# Fitting a nanobody to an AraC family regulator

The starting design is a 115-residue nanobody set against an AraC family transcriptional regulator from Bacteroidota, possibly a single domain of it. Its CDR2 and nearby framework lie across target helices, while CDR3 reaches toward a target loop. Every structure and binding outcome here is computed, and none has been measured.

Target: MYLHTLISREISSFKSIIEMNTYSNLKLEEIAFLCNMSLSTFKRRFISEYNEAPGKWLKNKRLQRAKKMLESGNLKPSDIYLEMGYNNLSNFSTAFKKKFGVSPKNVF

Starting nanobody: QVQLQESGGGLVQAGGSLRLSCAVSGISVSDLTLYWYRQAPGKQRELVAIITIQGLINYADSAKGRFTISRDNTKNTVYLQMDNLKPEDTAVYYCNASTLKSRYWGQGTQVTVSS

Numbering runs sequentially along each chain, without an antibody scheme. Every change is to the nanobody, and each step is compared with the baseline, the best design so far.

## Step 1

In CDR1, T33 rests against target L26, and in CDR3, L100 meets target L82 and E83. What do T33V and L100R do together?

The modelled interface improves, and both changes enter the baseline. V33 keeps the L26 contact, while R100 hydrogen-bonds to the backbone of target Y23 and lies against N25 and E83. Valine may suit its leucine neighbour and arginine the polar loop, but neither is tested alone.

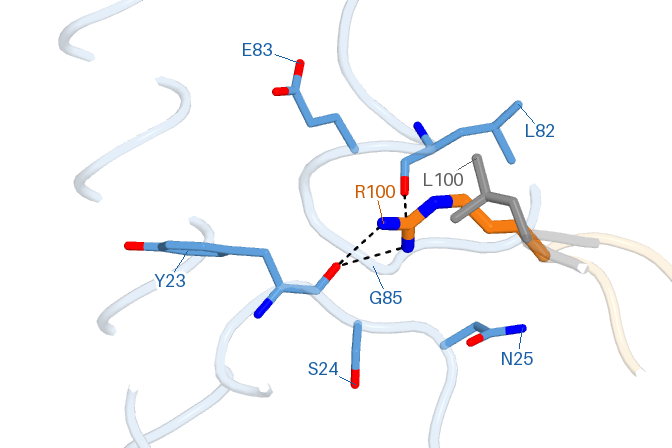
L100R beside target Y23, N25 and E83, with the old side chain gray, the new one orange and target residues blue. The close-ups each come from a single predicted structure, whose polar contacts are dashed; a bond that most other predictions lack is treated as absent in the text.

## Step 2

With V33 on target L26 and R100 bonded to target Y23, how do V33N and R100L fare?

They are predicted to diminish binding. N33 still meets L26, but L100 touches only target S24. Nanobody Y37 gains a hydrogen bond to target E30, while nanobody N58 loses one to the target L34 backbone. A polar amide beside leucine could be costly, as could removing arginine.

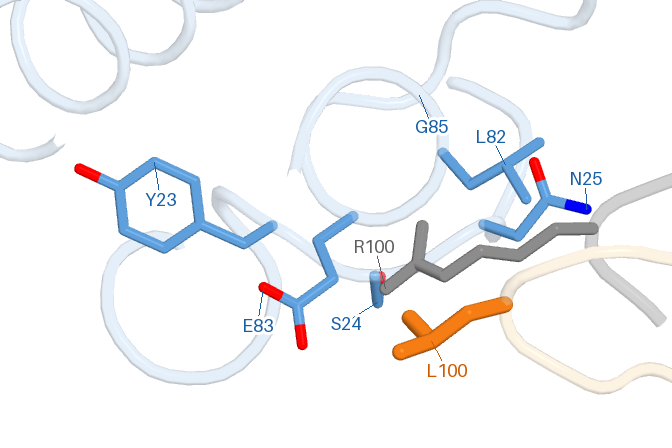
R100L near target Y23, S24 and N25.

## Step 3

In CDR3, K101 touches target L82, and R103 forms a salt bridge with target E30 despite the like charge of nearby K27. What follows from K101V and R103Y?

The pair is inferior by the score. V101 keeps the L82 contact and Y103 leans on K27, but the salt bridge disappears, along with nanobody R100's bond to target Y23. Those losses may outweigh any relief from charge repulsion.

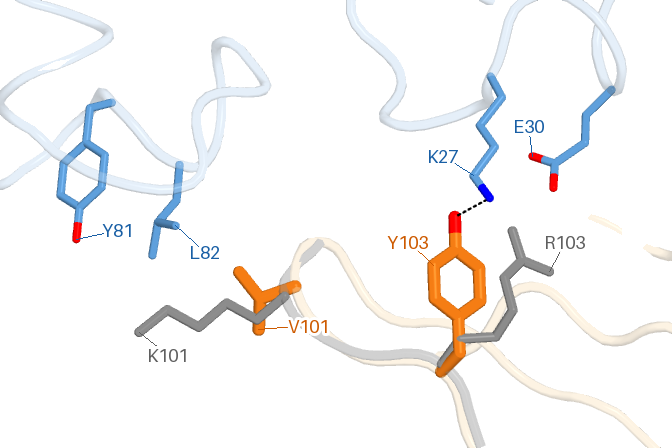
R103Y and K101V with target K27, E30 and L82.

## Step 4

Q54 in CDR2 grazes target M20, and S98 in CDR3 hydrogen-bonds to target N25. What happens with Q54M and S98D?

The modelled interface deteriorates. M54 settles against M20, but D98 hardly reaches N25. Nanobody T99 loses its backbone bond to N25, and R100 loses its hold on target Y23 and E83. Aspartate may unsettle CDR3, though the methionine's share is unknown.

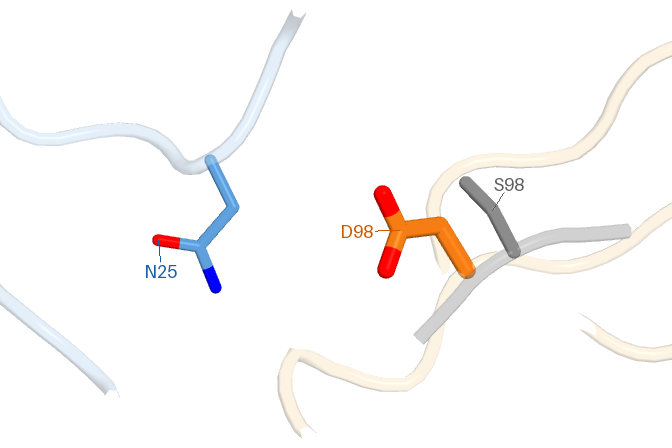
S98D beside target N25.

## Step 5

N58 in CDR2 lies against target F33 and L34, hydrogen-bonding to their backbones and to target N36. What is the effect of N58V?

It is predicted to be severely damaging. The nanobody can no longer be placed with confidence, so its contacts cannot be read. One possibility is that valine, which branches close to the main chain, crowds the target backbone here.

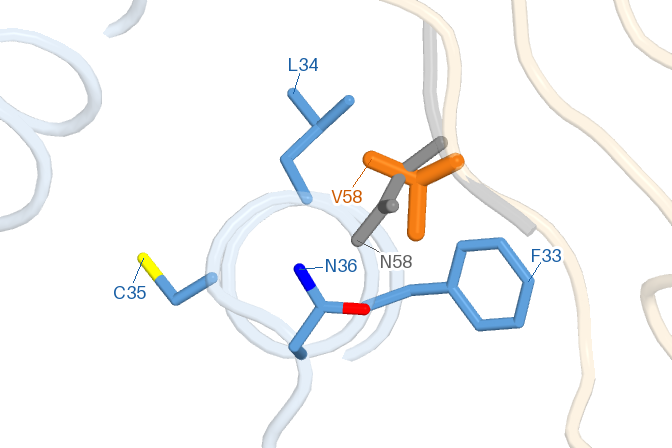
N58V with target F33, L34 and N36.

## Step 6

N58 bonds to target F33, L34 and N36, while R100 bonds to target Y23. How does the design respond to N58H and R100W?

Predicted binding falls. H58 touches the same residues but keeps only the bond to the F33 backbone. W100 spreads over target Y23, S24, N25, L82, E83 and G85 without arginine's hydrogen bond. Either ring may fit awkwardly, and broader contact does not rescue the pair.

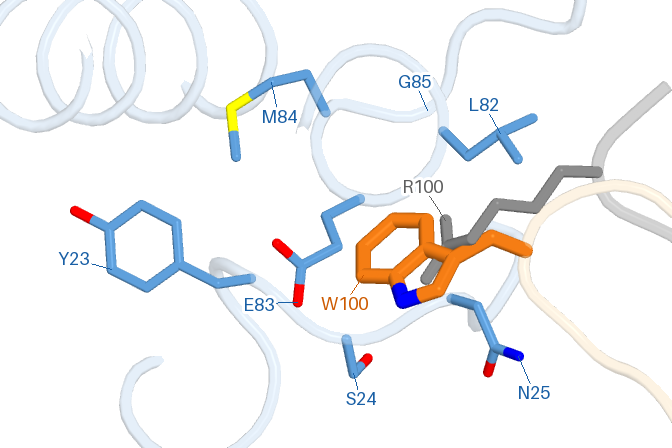
R100W among target Y23, S24, N25, L82, E83 and G85.

## Step 7

I50 in CDR2 sits against target F33 and L34. What does I50T do?

The result is far inferior by the score, with no reliable binding arrangement emerging. Threonine is smaller and carries a hydroxyl, so it probably leaves this hydrophobic patch poorly covered.

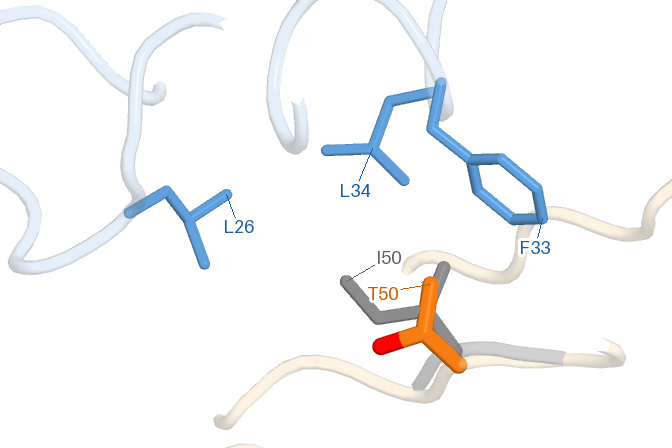
I50T, laid onto the earlier design's pose, with target L26, F33 and L34.

## Step 8

Y59 in CDR2 brushes target F33 and N36, and R103 pairs with target E30. What comes of Y59P with R103Y?

Predicted binding drops sharply, and the nanobody's position becomes uncertain. Tyrosine cannot form the salt bridge, and proline may distort the strand beside F33. The milder loss with R103Y in step 3 casts suspicion on proline without isolating it.

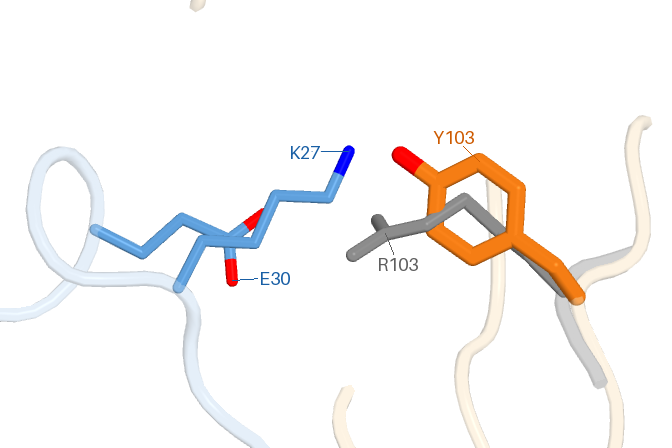
R103Y, laid onto the earlier design's pose, near target K27 and E30.

## Step 9

N58 still hydrogen-bonds to target N36 and the backbones of F33 and L34. How does N58G fare?

It is predicted to boost binding and joins the baseline. G58 only skims F33 and L34, and the hydrogen bonds are gone, so contacts do not explain the gain. Given the valine and histidine results, space may matter here, with glycine relieving crowding or backbone strain.

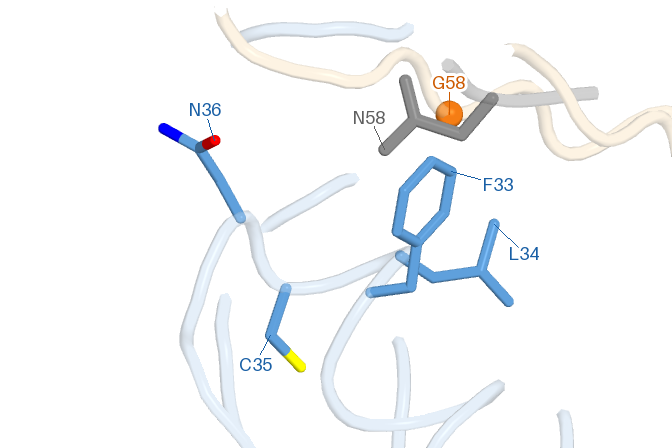
N58G beside target F33, L34 and N36.

## Step 10

R100 now bonds to the backbones of target Y23 and E83, and R103 bridges to target E30. What do R100F and R103N bring?

The pair is predicted to be tolerated, with no clear gain, so the baseline stays. F100 lies across target S24, N25, L82 and E83, while N103 makes no lasting target contact. The ring's fit might offset the lost polar bonds, or those bonds may be worth little.

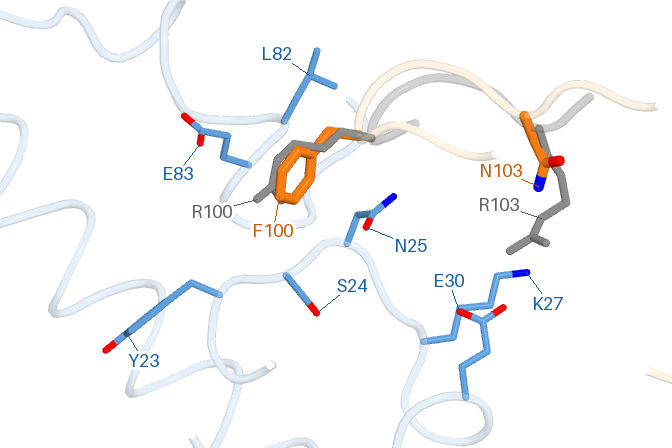
R100F and R103N with target S24, N25, K27, E30, L82 and E83.

## Step 11

T52 in CDR2 presses against target L34. What is the outcome of T52A?

The modelled interface deteriorates. A52 has no consistent target contact, and a new hydrogen bond from nanobody Q54 to target N21 does not compensate. Alanine is probably too short to cover L34.

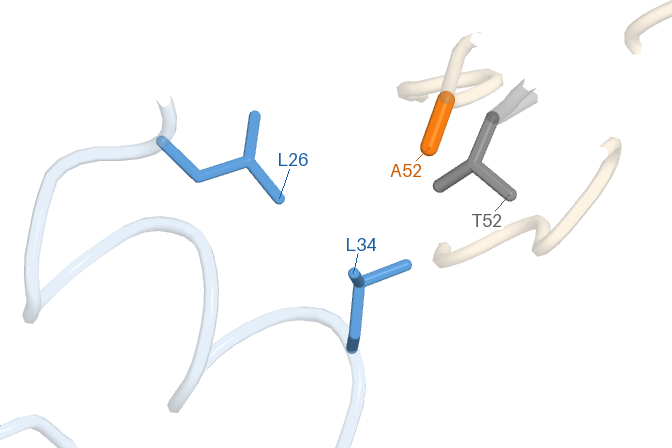
T52A near target L26 and L34.

## Step 12

I57 in CDR2 grazes target L34, while R100 bonds to target Y23 and E83 and touches N25 and L82. What about I57M and R100E?

Together they are predicted to be damaging. M57 remains at the fringe of L34, and E100 makes only faint contact with N25, L82 and E83. Repulsion between the new glutamate and target E83 is a plausible cause, although the methionine may contribute.

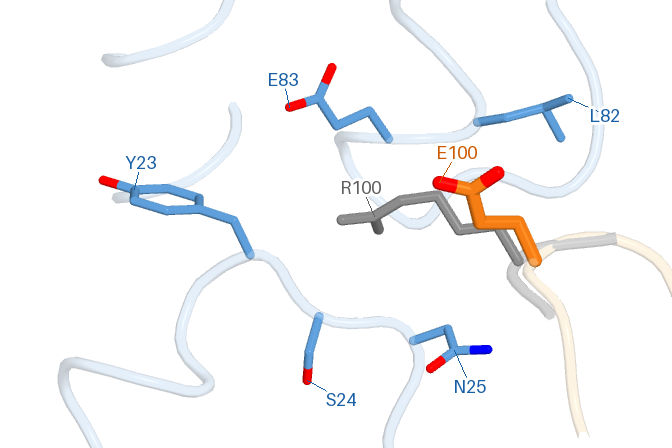
R100E with target Y23, N25, L82 and E83.

## Step 13

The backbone of T99 in CDR3 hydrogen-bonds to target N25, and R100 bonds to target Y23 and E83. What do T99N and R100F yield?

This design is superior by the score, and both changes are carried forward. N99 only brushes N25, F100 rests on S24, N25 and E83, and nanobody K101 slips away from target L82. The ring may seat well on this surface, but hydrogen bonds are lost, and neither change can take sole credit.

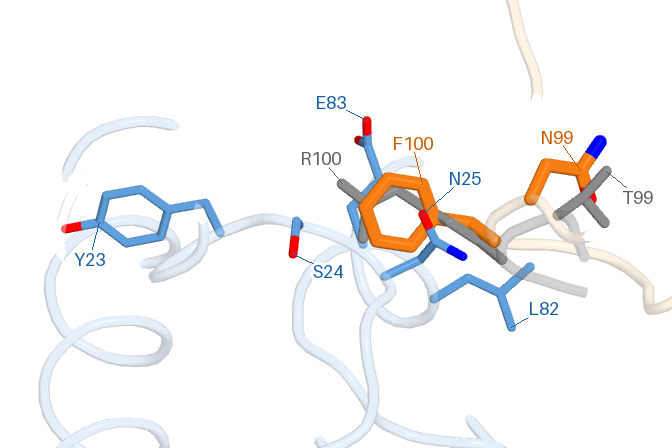
R100F and T99N with target Y23, S24, N25 and E83.

## Step 14

K101 now makes only glancing contact with target L82. What does K101R do?

Predicted binding is about the same, and the baseline keeps lysine. R101 is just as peripheral, while nanobody Q54 gains a bond to the target M20 backbone. Swapping positive side chains at the rim probably matters little.

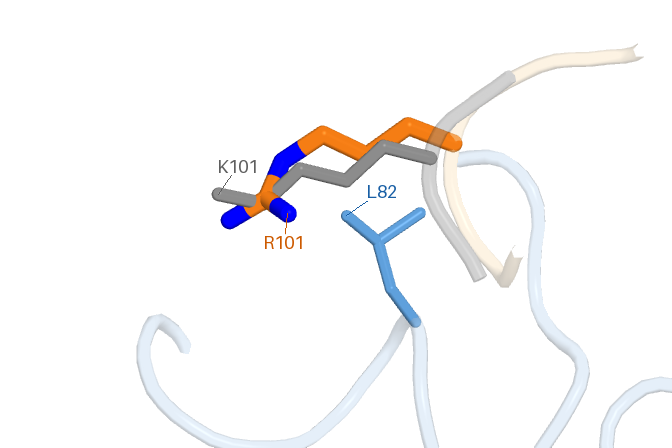
K101R near target L82.

## Step 15

I50 continues to cover target F33 and L34. How does I50L compare?

It is level by the score, so isoleucine stays. L50 meets the same residues. Set beside the threonine result, this suggests that hydrophobic bulk matters more here than exact branching.

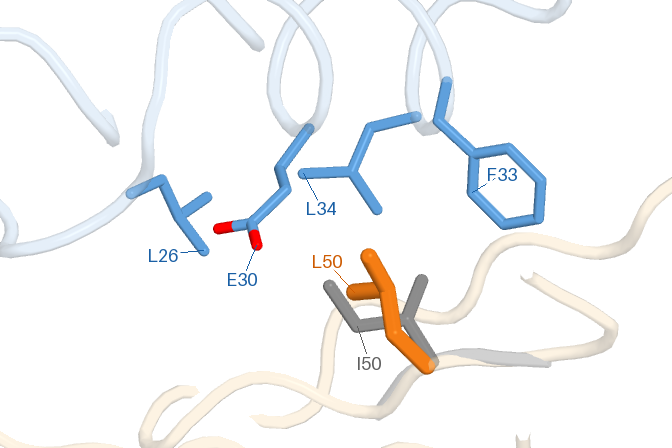
I50L with target L26, E30, F33 and L34.

## Step 16

Y59 lightly touches target F33 and N36, and F100 lies on target S24, N25 and E83. What results from Y59V and F100T?

These changes are predicted to diminish binding. V59 just reaches F33, and T100 retains only E83, although nanobody N99 gains a backbone bond to N25. Losing the ring's coverage may be responsible, but the valine cannot be excluded.

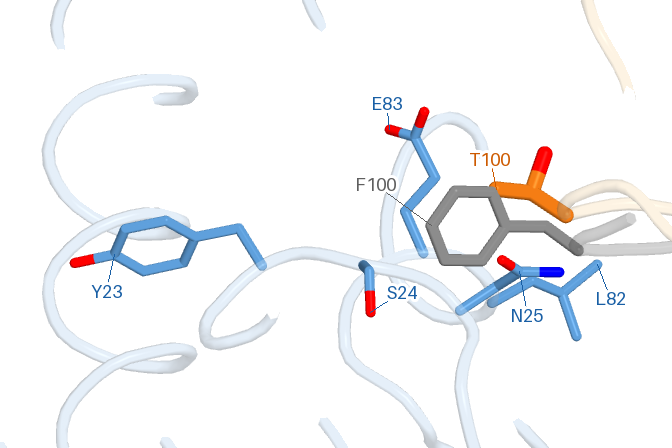
F100T with target S24, N25 and E83.

## The resulting design

The best design overall comes from step 13 and differs from the start by T33V, N58G, T99N and L100F. It is far superior to the start by the score, and its interface is predicted with confidence.

Final nanobody: QVQLQESGGGLVQAGGSLRLSCAVSGISVSDLVLYWYRQAPGKQRELVAIITIQGLIGYADSAKGRFTISRDNTKNTVYLQMDNLKPEDTAVYYCNASNFKSRYWGQGTQVTVSS

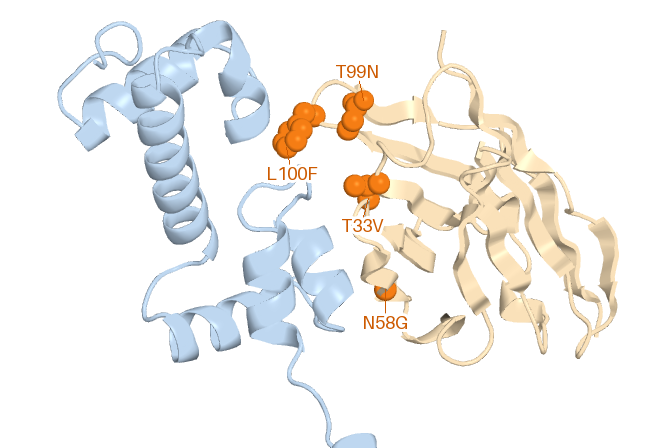
The whole final complex, with the target pale blue, the nanobody pale orange and side chains that differ from the start as orange spheres.

## What this target wants

The predictions favor hydrophobic cover for target L26, F33 and L34. Nanobody position 50 takes isoleucine or leucine, and 52 does better with threonine than alanine. Nanobody V33 meets L26, L47 and A60 meet F33, and L56 spans target I17, M20 and L34. Of these, only position 33 is varied, and never alone. At position 58, glycine does best among the residues tried.

Polar contacts surround this patch. Nanobody Y35 and R103 engage target E30, K64 bonds to target N36, and S98 bonds to target N25, though none is individually shown to be essential. At position 100, arginine and phenylalanine each appear in improved designs, the latter alongside N99. Position 101 accepts lysine or arginine.

The predictions most clearly argue against threonine at 50, valine at 58 and alanine at 52. Proline at 59, tyrosine at 103 and acidic residues at 98 or 100 also look unfavorable, though each is seen only in a pair.